# Tuning a minibinder against an archaeal uroporphyrinogen III methyltransferase/synthase

The surface this binder covered on the archaeal uroporphyrinogen III methyltransferase/synthase was made largely of loops, with some strand and helix, and mixed hydrophobic side chains with polar and charged ones. The 63-residue minibinder met it with its second and third helices and the adjoining loops. Nothing here was measured: the structures were predicted, and each outcome came from comparing computed interfaces.

Target sequence: MQNRKKIAVFRPENVLKKTKEIADRYGFDFFGFPLFELVEREGALAEIESVFVEGVDIAVFTSINGVKKTFGICNGKFNLKKKFQDDNVAVCAIGPATKAELANNGLHVHIMPVEYSSDGLKKVFGAIEVKDTRIVFLRSSEGGKDIITFLDGNGAFVTDIAIYNVNEIALAECEELFNELVWYGPDYVIFTSSMTFRIFLKHTKKLNIIEKVFENAKIVAIGDLTAETITEEGLNVDLIAQKSTISDLLKEIREDL

Starting binder: MYEEFREYLKKQPVKNQAQVIVLFHAFADSKGVTVDPENTAEVQTILFKLGDILEEYKKLKAQ

Predicted complex (target, then binder):
Amino acid sequence: MQNRKKIAVFRPENVLKKTKEIADRYGFDFFGFPLFELVEREGALAEIESVFVEGVDIAVFTSINGVKKTFGICNGKFNLKKKFQDDNVAVCAIGPATKAELANNGLHVHIMPVEYSSDGLKKVFGAIEVKDTRIVFLRSSEGGKDIITFLDGNGAFVTDIAIYNVNEIALAECEELFNELVWYGPDYVIFTSSMTFRIFLKHTKKLNIIEKVFENAKIVAIGDLTAETITEEGLNVDLIAQKSTISDLLKEIREDL
Amino acid sequence: MYEEFREYLKKQPVKNQAQVIVLFHAFADSKGVTVDPENTAEVQTILFKLGDILEEYKKLKAQ
């Protein structure tokens, strides 16, 4: 009887089902649970309503989660789509995935940088006269301020609305899952961000289970930054994904077998 | 299409370049053309060719 290789992944709740489906497609057994939550920020809806009283010329979305959370908190309370249409708001998406999510919510994207980054946003907004333009960012509280400073320095009226926070899940809420992880005995333990690894390490140190979790497991990192974080803590990284998607990472693991 | 859009734009209450971009996307769509939002050069070409109209509009709004 053939047994599938076992992978352990720590991703937010909203993507775990999709991650499991991808793992199944590549022939992996799967164990996963979140180490942080995306929590809607109290007061965000009031700030959205307030900024539209003043008027919005450009609305900027920098992630799929920013789009989902914004429309989620407005659902049944503030008709965001109608307001964008009535006020002829220019919609800016940082990249194609964000654009696709906006389209799922009925919004046409007018502005998108060639490079899907803060520097790309600077370049595209450098080509537009933003002086006296009212610009709103609808994103996580973790968003970098470099683009805000840039736009403000060019005379725009920028409102940076934190739609949600990234909250660590306390050990008391996930201790049983860590015990189950030890019993699961993964062949691969996958870290998709430095923050995920830091939370994992914090909790596994407190439970004194690091060696048990990694006893028969290879450590896999998505990207060089995550790998560097792991290595700095004295652990060896067995595989570093060359591309930043979970699908490409799982494909690389399969091809290594 | 730019000259036709220019005549269209003269009849619109436009206050900034963001609105010109929105209106151009809608105008192009009415002609069966999809504007690529990634194409910064296309956005700049629109704004360059239509800059006089926007400046006239700004002067009216400043009153």

Each mutant was built on the baseline, meaning the best design so far, and compared with it. Target residues are labelled as such, and all others belong to the binder.

## Helix 2 and the surface around target H110

The first mutant combined Q19->I and V22->A. Q19 had only grazed target D57, whereas V22 had rested against target N88, A90 and H110. Predicted binding was much weaker, and the binder could not be placed reliably. Alanine may have left a gap where valine had fitted, although the two mutations were not separated.

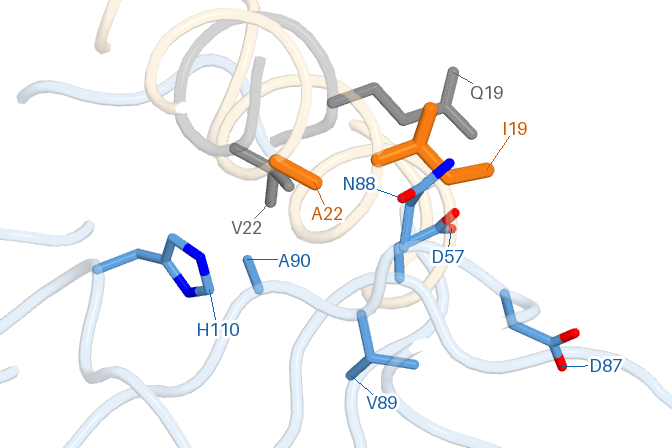
V22->A and Q19->I, overlaid on the baseline pose near target D57, N88, A90 and H110, with old side chains in gray, new ones in orange and target residues in blue. Here and below, any dashes link polar atoms that lie close in one sampled model; only those that persist from model to model count as bonds in the text.

H25->Q replaced a histidine that lay against target H108 and H110, hydrogen bonding to the former and to the backbone of the latter. This mutant ranked far lower and had no dependable binding mode. Glutamine can also form hydrogen bonds, so the flat ring and its particular geometry probably mattered.

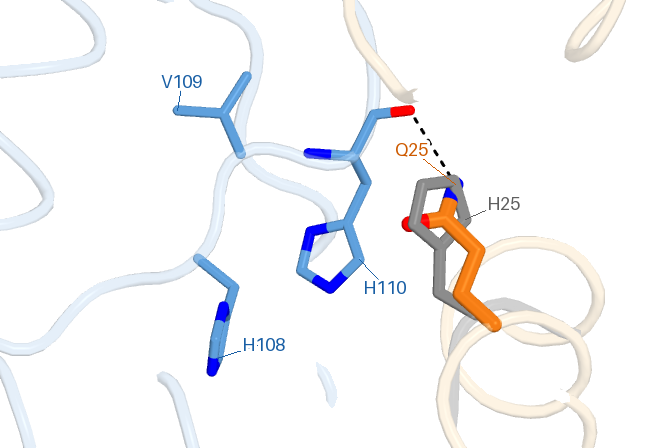
H25->Q beside target H108, V109 and H110.

A18->H and H25->T changed both the alanine touching target I58 and that same histidine. The modelled interaction got much weaker, leaving no trustworthy pose. Crowding at position 18 and loss of the ring at 25 were both plausible causes.

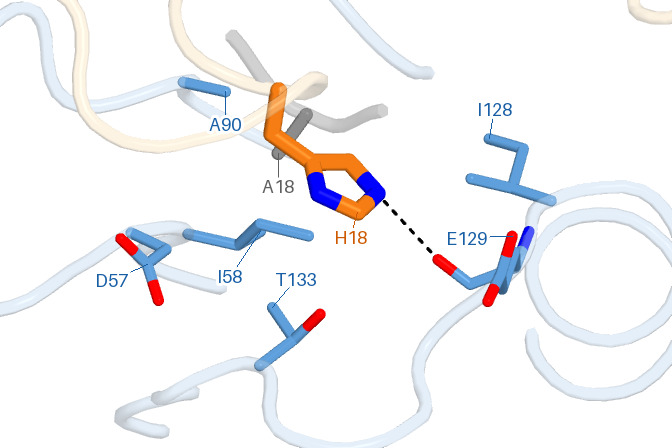
A18->H among target D57, I58, A90 and I128.

## The connecting loop and the neighbouring helix ends

H25->Y was paired with P37->L. Like H25, P37 had contacted target H110; it lay along the whole stretch from target V109 to M112 and shared a backbone hydrogen bond with the methionine. The pair was expected to reduce affinity sharply. No convincing complex emerged, perhaps because the loop lost proline's rigidity or because tyrosine could not reproduce histidine's bonding.

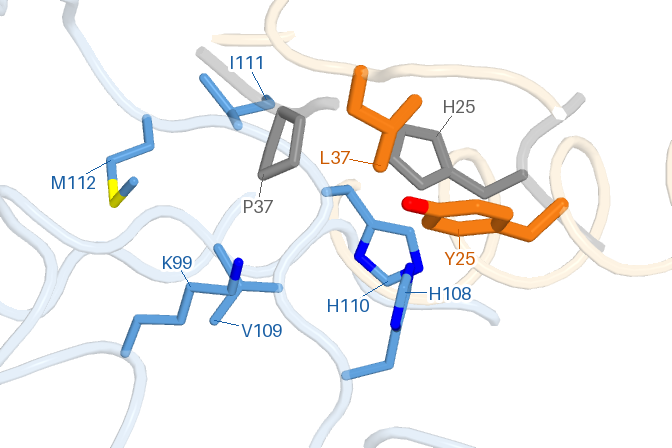
P37->L and H25->Y, overlaid on the baseline pose along target H108 to M112.

E38->D shortened a side chain that touched target M112 and hydrogen bonded to target Y116. Predicted binding became far weaker, and the binder's placement was uncertain. Since the charge was unchanged, reach or loop conformation was the likelier issue.

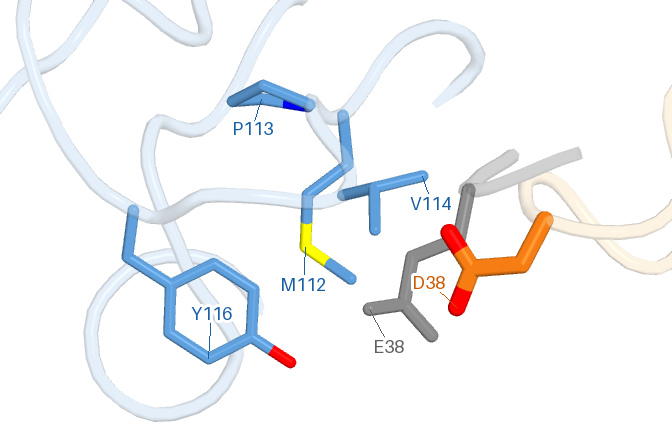
E38->D, overlaid on the baseline pose near target M112, V114 and Y116.

At the start of helix 3, T40->S trimmed a residue in marginal contact with target V124 and A127. The ranking was essentially unchanged, and the mutation was not kept. Serine made no lasting contact, but the loop's contacts changed. D36 gained a salt bridge to target K99, and E38 met target P96 and K99 while losing its bond to target Y116. P37 lost its backbone bond and its contact with target I111. These changes may have cancelled out.

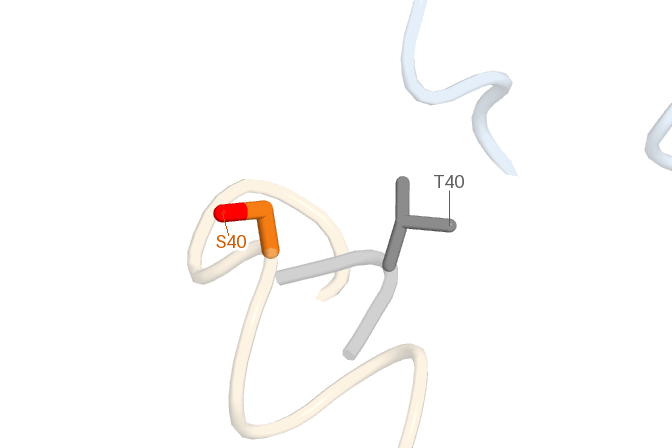
T40->S, with the old binder overlaid on the new pose and no target residue near enough to draw.

A26->K and T40->E placed charges at a position with no persistent contact and at that same lightly engaged threonine. Predicted binding was stronger, and this mutant became the baseline. K26 hydrogen bonded to target N88, and E40 lay against target V114. Elsewhere, Q17 shifted its packing from target E129 to target I128 and D36 paired with target K99, while the hydrogen bonds from P37 and E38 disappeared. The longer side chains probably reached surface the short ones could not, though neither could be credited alone.

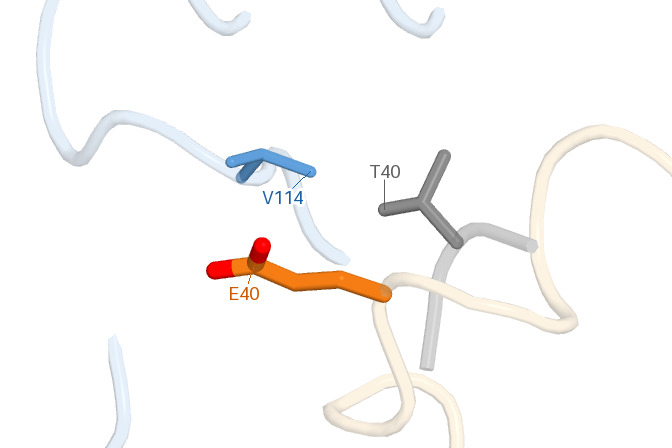
T40->E beside target V114, with the old binder overlaid on the new pose.

## Contacts around target D57, N88 and H110

N16->Y and V22->L altered a hydrogen-bond partner of target D57 and the valine seated on target N88, A90 and H110. The mutant ranked far below the new baseline and could not be positioned with confidence. Losing the asparagine's bond, forcing leucine into a valine-sized space, or both could have been responsible.

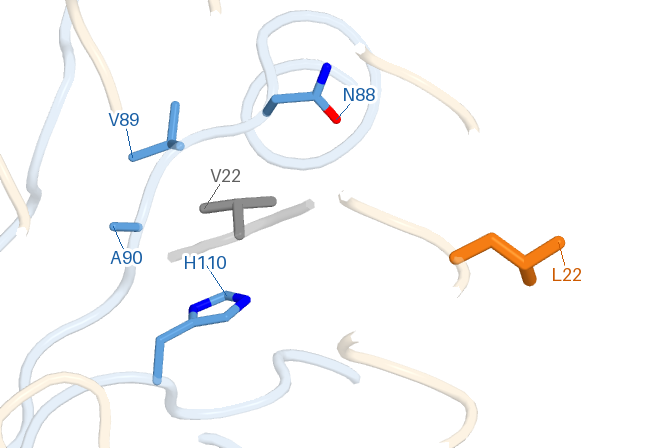
V22->L, overlaid on the baseline pose at target N88, A90 and H110.

P37->E changed only the proline lying along target V109 to M112. The modelled interaction weakened greatly, with no reliable arrangement of the two chains. A flexible, charged side chain was presumably a poor substitute for a rigid ring on this largely hydrophobic stretch.

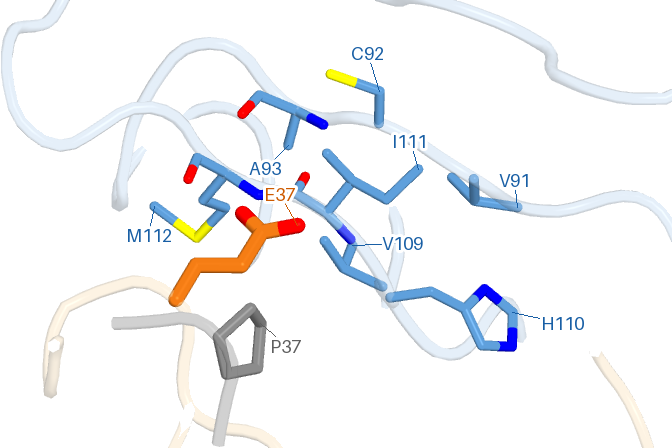
P37->E, overlaid on the baseline pose near target V109, H110, I111 and M112.

Q17->K came with V22->T. Q17 had touched target I128 and bonded to the backbone of target E129, while V22 sat on target N88, A90 and H110. Together they were expected to reduce affinity substantially. K17 formed a salt bridge with target E129 and T22 bonded to the backbone of target N88, but Q17's backbone bond and V22's contact with target A90 were gone. L47 also lost target I128, and P37 lost target H110. The new polar interactions apparently did not repay the lost packing.

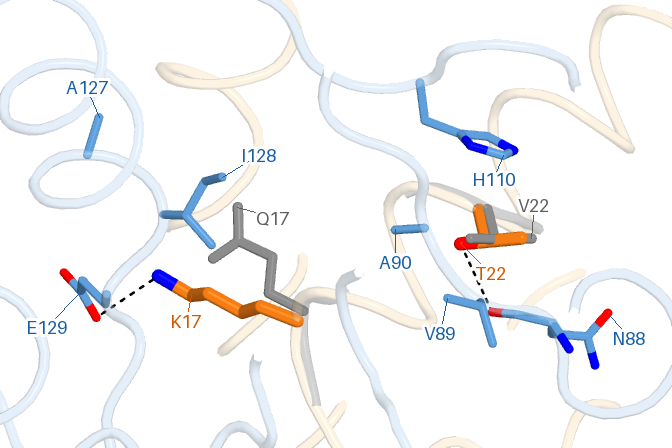
V22->T and Q17->K with target N88, A90, H110, I128 and E129.

K26->Y and L47->Q replaced the lysine bonded to target N88 and a leucine resting on target A127 and I128. Predicted binding was much weaker, and no credible pose remained. Making a hydrophobic contact polar may have been costly, as may removing the lysine's bond.

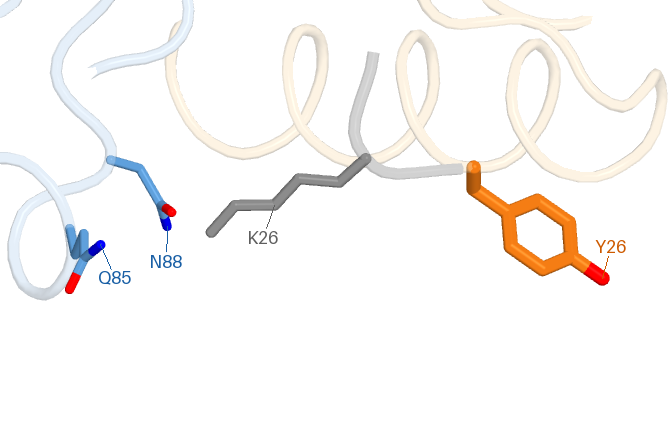
K26->Y, overlaid on the baseline pose near target Q85 and N88.

H25->Y and E38->D were then combined. In this baseline, H25 engaged target H108 and H110, and E38 touched target P96, K99 and M112, forming a salt bridge with the lysine. The mutant ranked far lower, without a well-defined complex. This agreed with the earlier mutants carrying either mutation, but did not reveal each one's share.

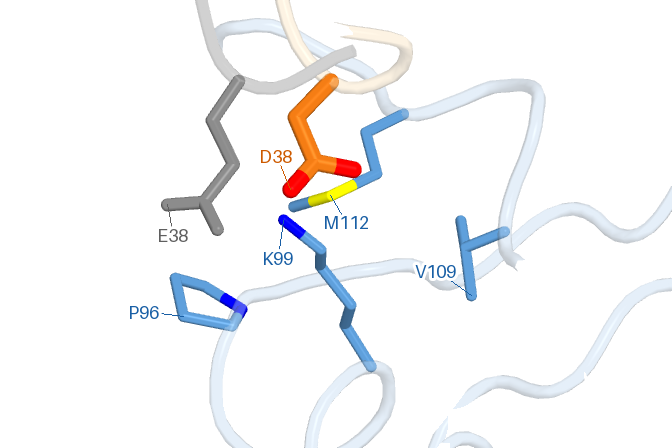
E38->D, overlaid on the baseline pose near target P96, K99 and M112.

## Helix 3 and the patch from target V114 to A127

Q44->Y put an aromatic ring where glutamine only brushed target K123 and A127. The modelled interaction got stronger, and the mutation was carried forward. Y44 packed against target V114, K123 and A127. V43 also gained contact with target V114 and F48 with target A127, although P37 lost target H110. The broad ring probably filled space over this patch and helped seat the helix.

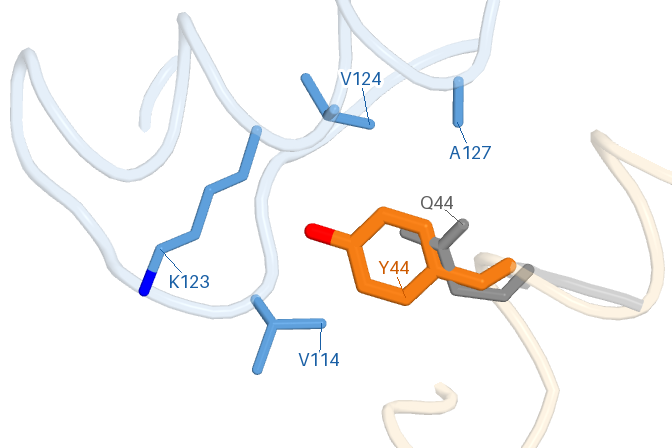
Q44->Y with target V114, K123, V124 and A127.

N39->S and V43->L changed a loop residue with no regular partner and the valine now touching target V114. This mutant ranked higher, so both mutations joined the baseline. S39 only skimmed target V114, and L43 made glancing contact with target M112, V114 and V124, while P37 and E38 lost some packing. The contacts did not explain the gain.

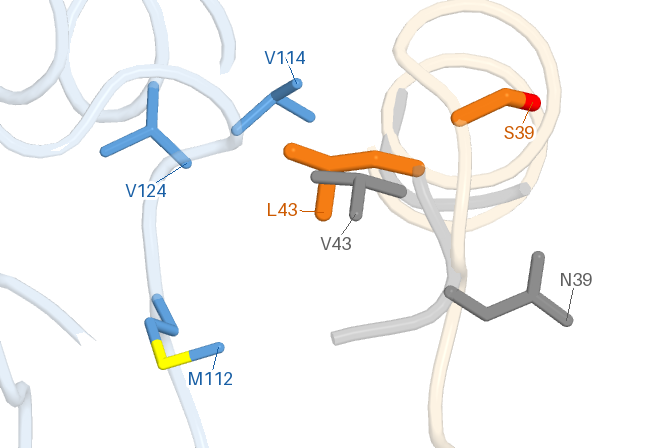
V43->L and N39->S near target M112, V114 and V124.

## Helix 2, the loop at target K99 and the far end of helix 3

H25->Y with D36->Y replaced the histidine on target H108 and H110 and the aspartate paired with target K99. Predicted binding was far weaker. Y25 kept the packing and the backbone bond but lost the hydrogen bond to target H108, and Y36 scarcely reached target K99. I21 lost target I111, while Y44 gained target V124. Removing two specific polar interactions at once was a likely cause.

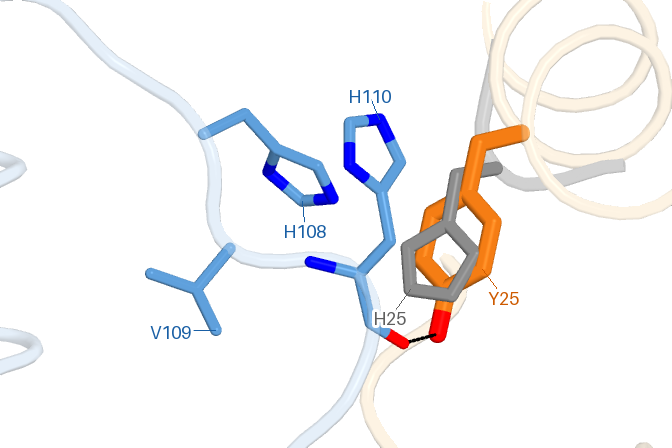
H25->Y against target H108, V109 and H110.

E55->S changed a helix 3 residue that had no consistent contact with the target. Expected affinity stayed about the same, and the baseline was retained. Serine found no partner either, suggesting that the position lay outside the working interface.

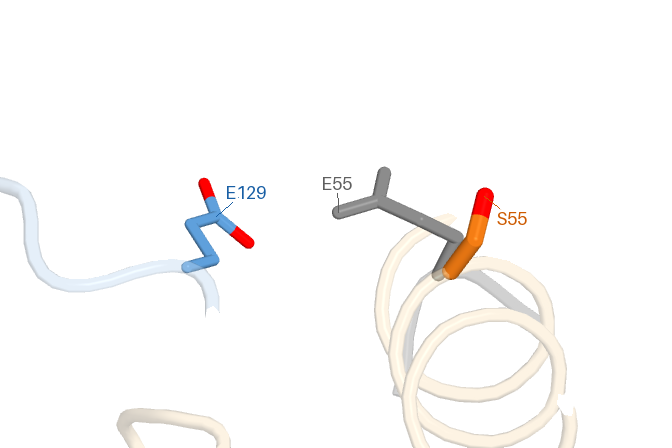
E55->S with target E129.

V22->I and D36->L enlarged the valine on target N88, A90 and H110 and removed the charge facing target K99. The modelled interaction got much weaker. I22 added contact with target V89, and L36 touched target K99 without a salt bridge. The binder shifted, losing K26's bond to target N88, H25's packing against target H108 and F48's against target A127. The extra bulk may have displaced helix 2, but the lost charge could also have contributed.

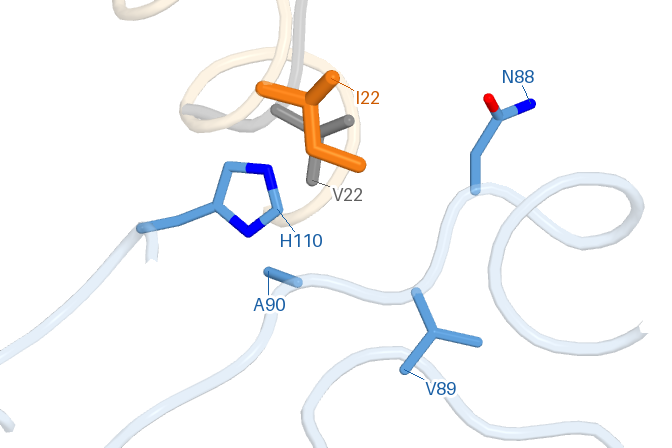
V22->I among target N88, V89, A90 and H110.

## The whole interface

The best design carried A26->K, N39->S, T40->E, V43->L and Q44->Y. It ranked far higher than the start, and its interface was predicted with confidence.

Final binder: MYEEFREYLKKQPVKNQAQVIVLFHKFADSKGVTVDPESEAELYTILFKLGDILEEYKKLKAQ

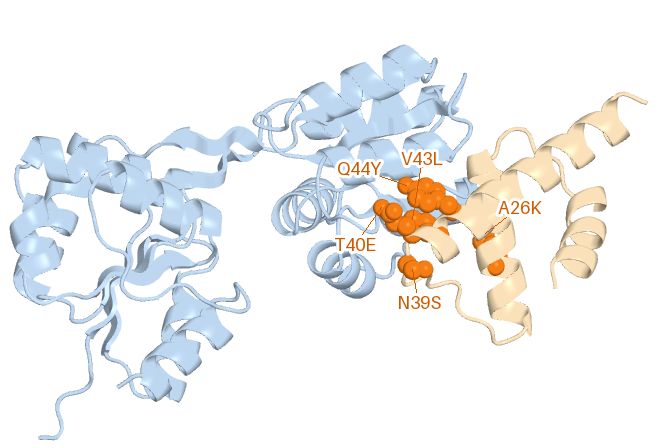
The final complex, with the target in pale blue, the binder in pale orange and side chains that differ from the start as orange spheres.

On helix 2, the predictions favored a close fit: a small A18 by target I58, hydrophobic I21 on target I111 and I128, valine at 22 by target A90, and histidine at 25 against target H108 and H110. Polar N16, Q17 and K26 flanked these with hydrogen bonds to target D57, E129 and N88. Every mutant altering 22 or 25 ranked far lower, although position 22 was never changed alone.

In the loop, the predictions favored an acidic D36 facing target K99. P37 and E38 also resisted substitution in earlier baselines, though neither was among the final design's main contacts. Helix 3 offered more room for change. Its preferred form had an aromatic residue at 44, hydrophobic L43, L47 and F48 toward the patch around target V114, A127 and I128, and E40, which ended up in a salt bridge with target K123.

The changes to avoid, on this computed evidence, were resizing the snug helix 2 residues, making hydrophobic contacts polar, and trading specific hydrogen bonds or salt bridges for bulk.